Client: The target is a PIN domain-containing protein: MTLILDSEGLAKAVLRDRELTAWLAAARAEDERVVTSAATLVEVIHPRINRPSLDWVLSRVVVEAVTSEVARQAGILLERAGRHGHKYAIDAMLAATALAATGPTTILTSDPEDLAVLCGQSVTIIKV

The starting design is a 63-residue minibinder: MTKEERTKLLEEKIKKLEKKGFAGSLAFAAVESLLENAKETDNKEAPSTYFDKAMDYVRELEQ

How does it sit?

Consultant: Mainly through helix 2. Binder L26 nestles among target M1, L3, W23, A26, A27, E30 and E32, its backbone hydrogen-bonding to E30. Farther along, binder S33 and L34 meet target I126, and binder N37 meets target K127. A loop and helix 3 add further contacts. All structures and effects on binding here are computational judgments from a structure prediction model, not measurements.

Client: Take L26I+A29H. Both original residues touch target W23.

Consultant: The variant scores about level with the start, which remains the incumbent. Isoleucine keeps the leucine's contacts except target L3, and histidine, like alanine, rests only on target W23. With so much of the packing preserved, the target probably meets a similar surface.

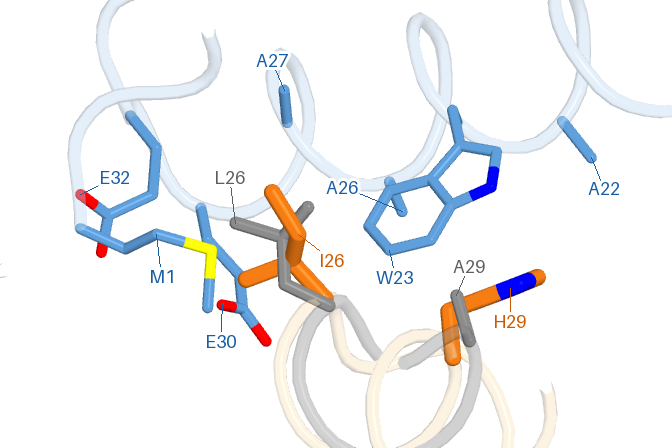
L26I+A29H near target W23, A26 and E30, with old side chains gray, new ones orange and target residues blue. Only one of the repeated predictions is pictured each time, with dashes for its possible hydrogen bonds; a bond that most other predictions lack is treated as absent in the text.

Client: What about L26F+K53D? Binder L26 occupies that pocket, while K53 on helix 3 grazes target Q121 and T124.

Consultant: It scores far below the incumbent, and no reliable binding arrangement emerges. The ring may crowd the pocket, or the charge reversal may hurt; their effects cannot be separated.

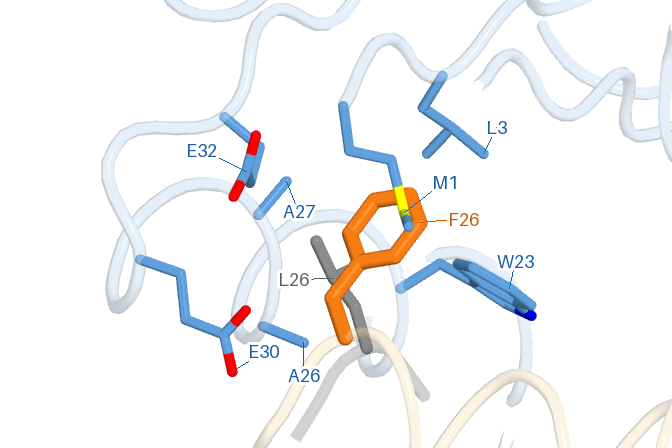
L26F among target M1, L3, W23 and E30.

Client: And A29I, where alanine lies against target W23?

Consultant: This is expected to be a much stronger binder and becomes the incumbent. Isoleucine reaches target A22 as well as W23. Covering more nonpolar surface probably outweighs the loss of binder Y57's hydrogen bond to target T124.

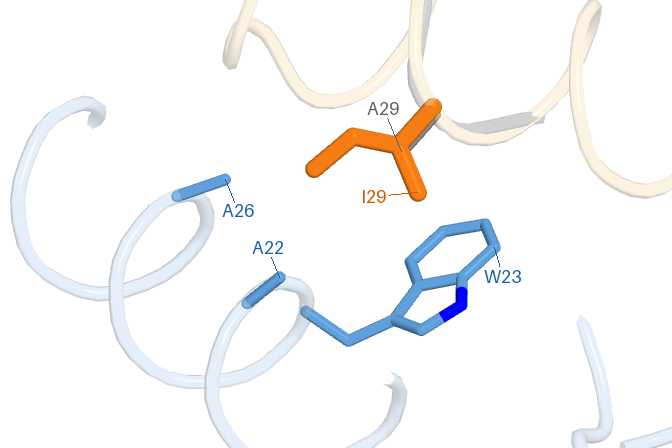
A29I beside target A22, W23 and A26.

Client: Next is A27T+A46M. Binder A27 brushes target M1, and A46 on helix 3 has no consistent contact.

Consultant: The pair scores above the incumbent, so both mutations carry forward. Threonine still only brushes target M1 and methionine finds no steady partner, leaving the gain unexplained by contacts.

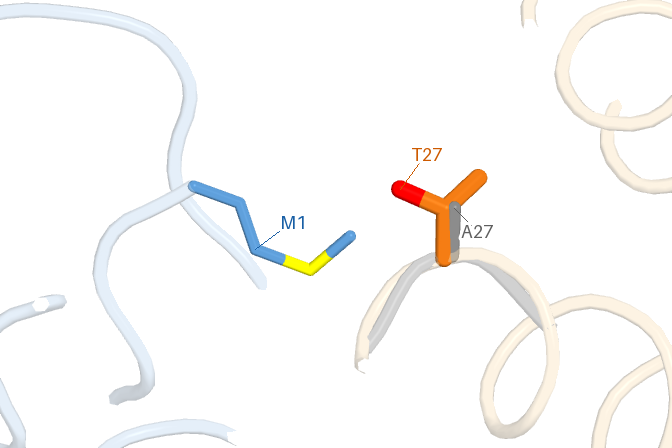
A27T beside target M1.

Client: How does N37Q+N43K fare? Binder N37 hydrogen-bonds to the backbone of target K127, and loop residue N43 to target E113.

Consultant: A much weaker binder is expected. Glutamine keeps the backbone bond and adds contact with target I126, but lysine loses hold of target E113 despite their opposite charges. That loss may matter, though the longer glutamine could also fit poorly.

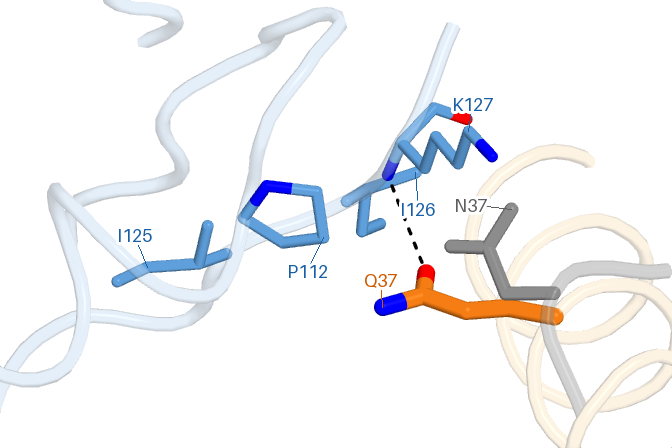
N37Q near target P112, I126 and K127.

Client: What of A30L? This helix 2 alanine sits against target W23.

Consultant: It scores below the incumbent. Leucine adds target M1 and I126, and binder K53 gains hydrogen bonds, but binder N43 separates from target E113. The extra bulk may shift how the binder sits.

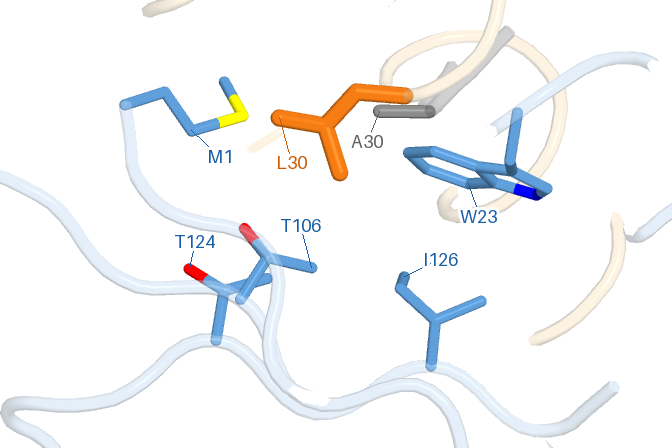
A30L among target M1, W23 and I126.

Client: And L26A, at the leucine in the pocket around target L3 and W23?

Consultant: That falls far below the incumbent. Only the backbone bond to target E30 survives at this position, suggesting that the leucine's hydrophobic packing is a major anchor.

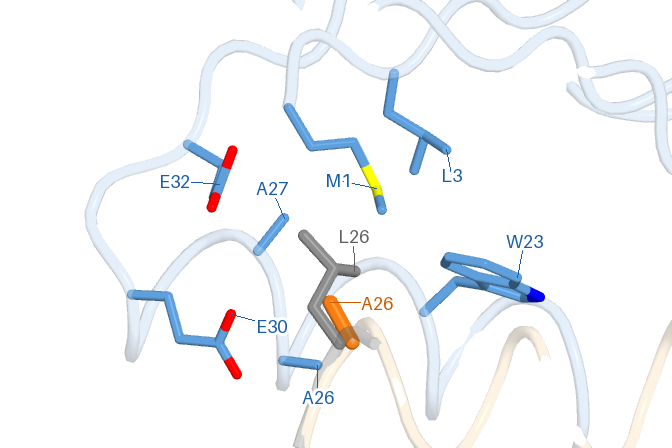
L26A among target M1, L3, W23 and E30.

Client: What does L26M do in the same pocket?

Consultant: It scores on a par with the incumbent, so leucine stays. Methionine misses target L3 but retains most of the packing, probably because it is flexible, nonpolar and similar in size.

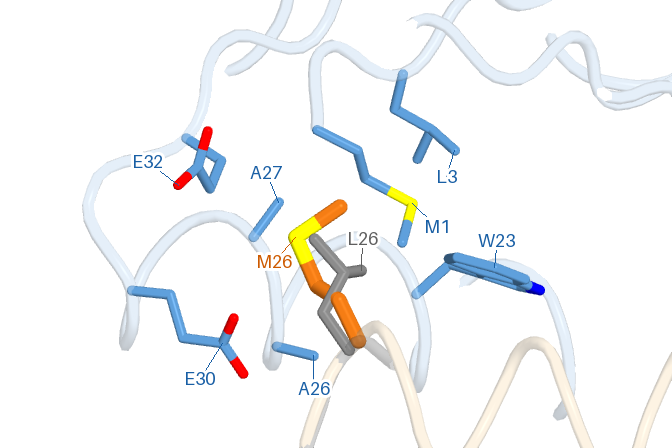
L26M with target M1, L3, W23 and E32.

Client: Then I29Y, replacing the isoleucine on target A22 and W23?

Consultant: This variant is expected to bind more weakly. Tyrosine touches the same two residues, and helix 3 even gains hydrogen bonds to the target, so the contacts offer no clear cause. The ring may simply fit less snugly.

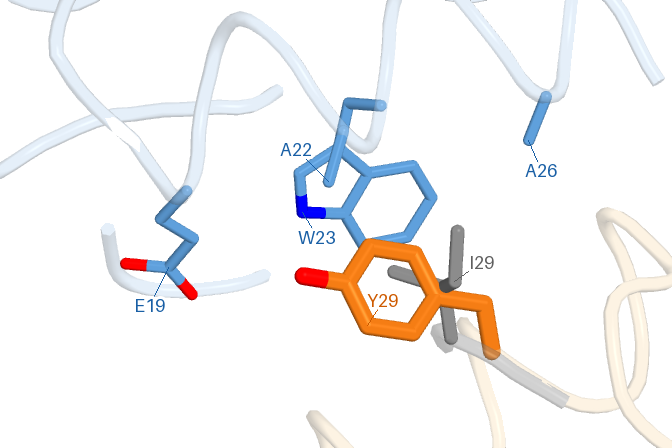
I29Y near target E19, A22 and W23.

Client: How about A30E, at the binder's alanine facing target W23?

Consultant: It scores far below the incumbent, with no dependable placement on the target. A likely reason is that glutamate brings both bulk and charge into a tight, largely nonpolar space.

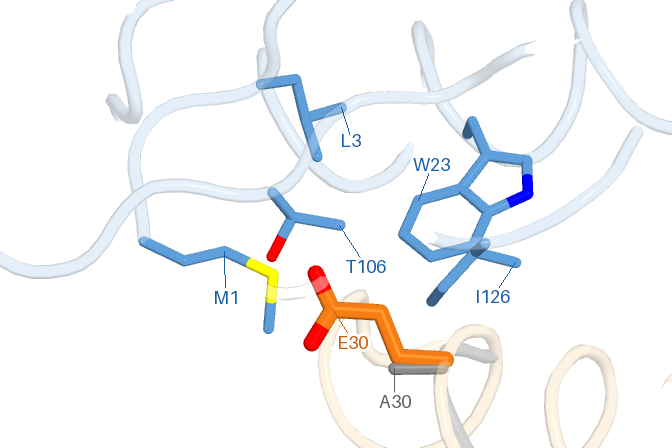
A30E laid onto the incumbent's pose, near target L3, W23 and I126.

Client: And N37W, where asparagine bonds to the backbone of target K127?

Consultant: The prediction is a much weaker binder, and its position is uncertain. Tryptophan probably cannot reproduce the small amide's bonding geometry, and it needs far more room.

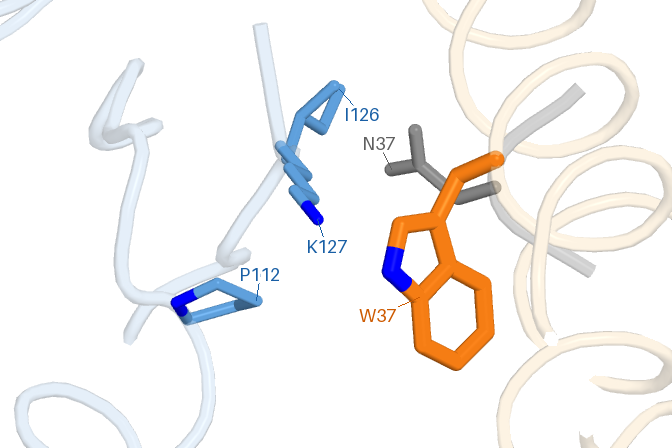
N37W overlaid on the incumbent's pose, near target P112, I126 and K127.

Client: What about N37S? Besides making that bond, the asparagine leans against target K127.

Consultant: Serine also lands far below the incumbent. It keeps the backbone bond but loses the packing, which suggests that asparagine's length and shape matter along with its polarity.

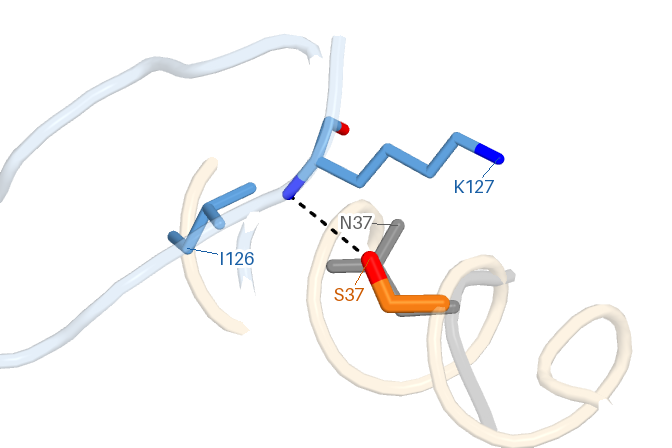
N37S beside target I126 and K127.

Client: Consider S25T+Y57F. Binder loop residue S25 skims target A26 and E30, while Y57 now rests only on target M1.

Consultant: This scores above the incumbent and replaces it. Threonine remains peripheral, while phenylalanine contacts target M1 and T124. Binder L34 also reaches target T124, and binder K53 bonds to the backbone of target Q121. Dropping a hydroxyl that no longer bonds to the target may let helix 3 settle, but neither mutation is tested alone.

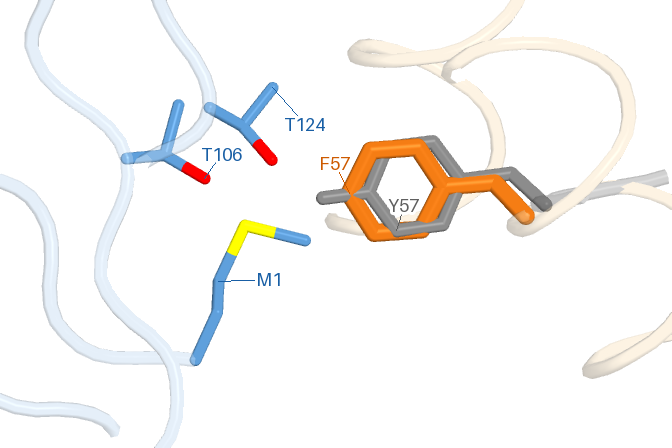
Y57F near target M1, T106 and T124.

Client: What happens with G24V+L26W? Binder G24, in a loop, lightly touches target A26, and binder L26 fills the pocket lined by target M1, L3, W23, A26 and A27.

Consultant: The variant scores far below the incumbent. Valine stays at the margin. Tryptophan adds a hydrogen bond to target E30 but gives up target L3, A26 and A27, and binder F57 comes away from target M1. The large ring probably cannot seat where leucine does, although replacing a flexible glycine could also strain the loop.

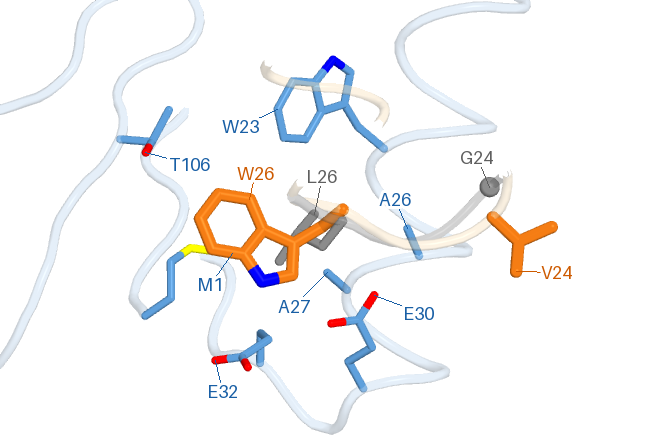
G24V+L26W near target M1, W23, A26, E30 and E32.

Client: And S33A? In the incumbent, this serine has only glancing contact with target E19, W23 and I126.

Consultant: The two designs score about the same, and serine stays. Alanine still grazes target W23 and I126, so the hydroxyl appears to contribute little.

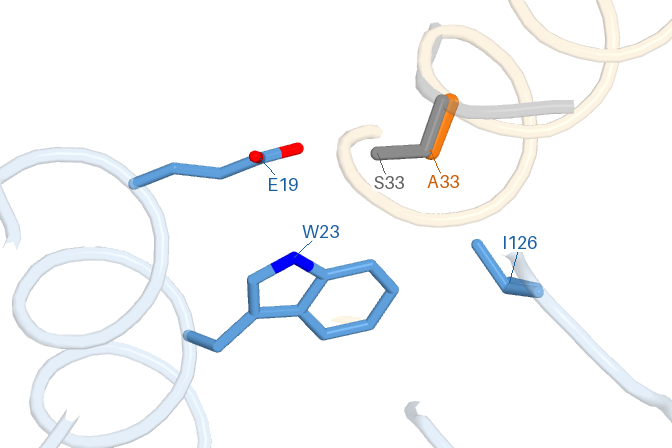
S33A near target E19, W23 and I126.

Client: How does P47R do? This proline in the binder's helix 3 has no lasting contact with the target.

Consultant: It is expected to be a stronger binder and takes over as the incumbent. Arginine has no regular partner on the target either, but its neighbor, binder M46, now lies against target E113 and A116, and binder S33 rests on target I126. The effect is probably indirect: proline constrains the backbone, and replacing it may let this end of the helix bring the methionine closer.

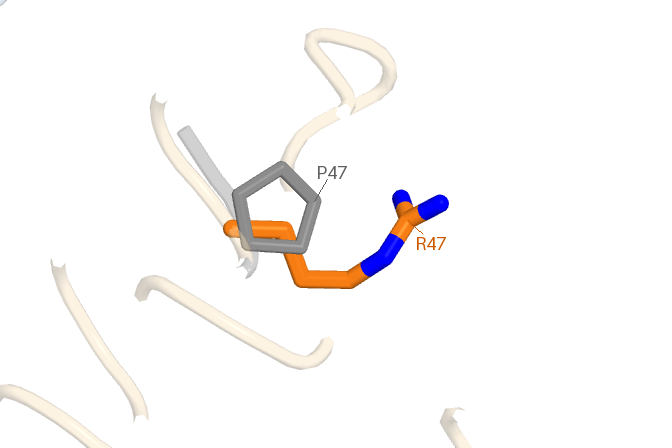
P47R, with no target residue near enough to be drawn.

Client: What does A30L do on this incumbent? The alanine still sits against target W23.

Consultant: Once again it scores below the incumbent. Leucine spreads across target M1, W23, T106 and I126, while binder M46 loses target E113. In both settings, extra contact at position 30 comes with a loss at target E113, which suggests that the larger side chain props the binder away from that part of the surface.

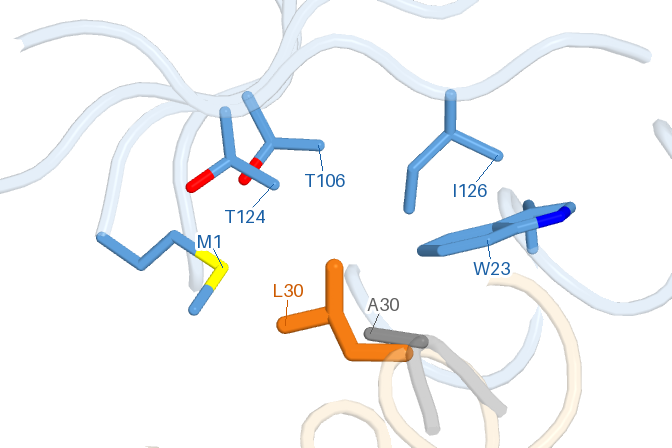
A30L among target M1, W23, T106 and I126.

Client: And S48D+K53R? Binder S48 makes no consistent contact, while binder K53 bonds to the backbone of target Q121 and lies against target T124.

Consultant: The score is essentially unchanged, so neither mutation is kept. Aspartate stays clear of the target, and arginine holds on to target T124 but drops the bond to Q121. That bond seems dispensable here, unless the aspartate offsets its loss.

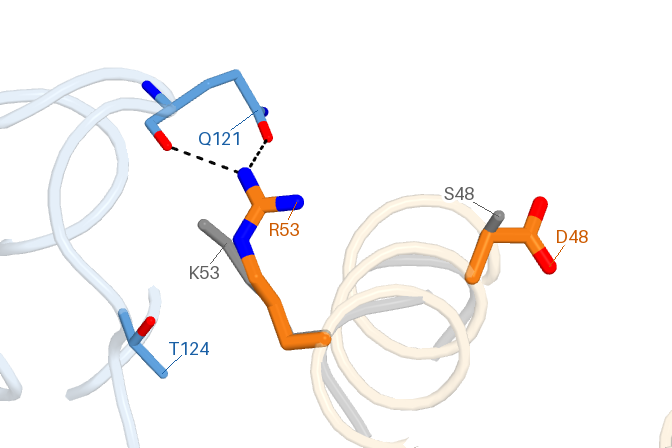
S48D+K53R, shown with target Q121 and T124.

Client: What about L34W, at the helix 2 leucine resting on target T124 and I126?

Consultant: This is expected to be a much weaker binder. Tryptophan touches the same two residues, but the interface rearranges around it. Despite a few new contacts, including a bond from binder S33 to target E19, binder L26 loses target L3 and binder N43 loses its bond to target E113. The bulky ring may push helix 2 out of its closest fit.

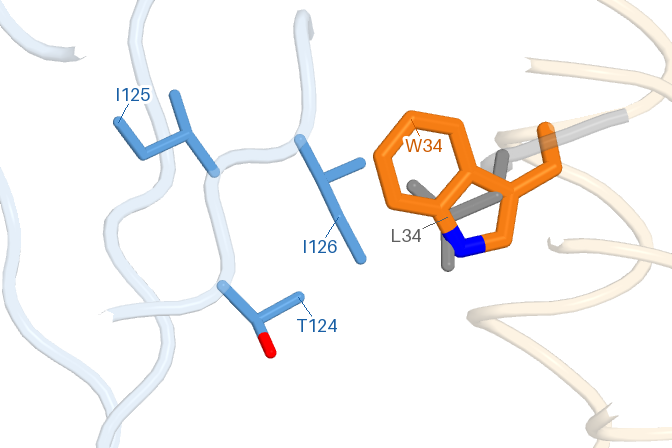
L34W against target T124, I125 and I126.

Client: Which design comes out best overall?

Consultant: The one carrying S25T+A27T+A29I+A46M+P47R+Y57F. It scores far above the start, and its interface is predicted with confidence. Its sequence is: MTKEERTKLLEEKIKKLEKKGFAGTLTFIAVESLLENAKETDNKEMRSTYFDKAMDFVRELEQ

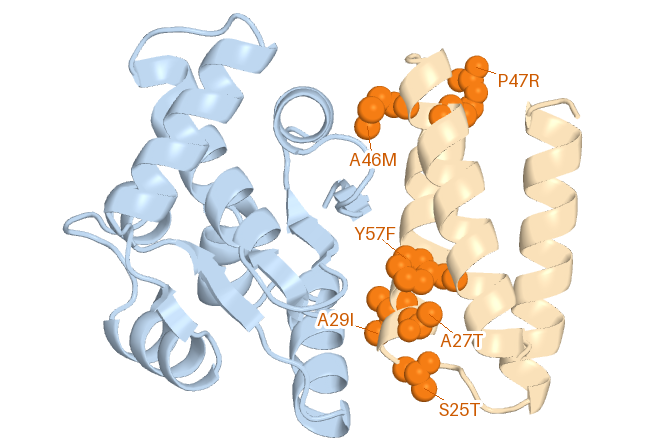
The whole final complex, with the target pale blue, the binder pale orange and the side chains that differ from the start as orange spheres.

Client: So what does this target want from a binder?

Consultant: The predictions favor a helix that lays closely sized nonpolar side chains across target W23 and I126. Binder position 26 suits leucine, with methionine about as good; alanine leaves the pocket unfilled, and both variants with a ring there score far lower, though each carries a second mutation. Position 29 favors isoleucine over alanine or tyrosine, position 30 a small alanine, and position 34 leucine over tryptophan.

Among the polar contacts, the predictions favor asparagine at binder position 37, which both bonds to target K127 and rests against it. Binder N43's bond to target E113 also looks worth keeping, though it is never tested alone. On helix 3, the best design sets M46 against target P112, E113 and A116, and F57 against target M1 and T124, and arginine at binder position 47 scores above proline.

The changes to avoid are bulk or negative charge at binder position 30, large rings along the contact face of helix 2, and shorter side chains at 26 or 37. Added contacts alone are a poor guide, since several variants gain them and still score lower.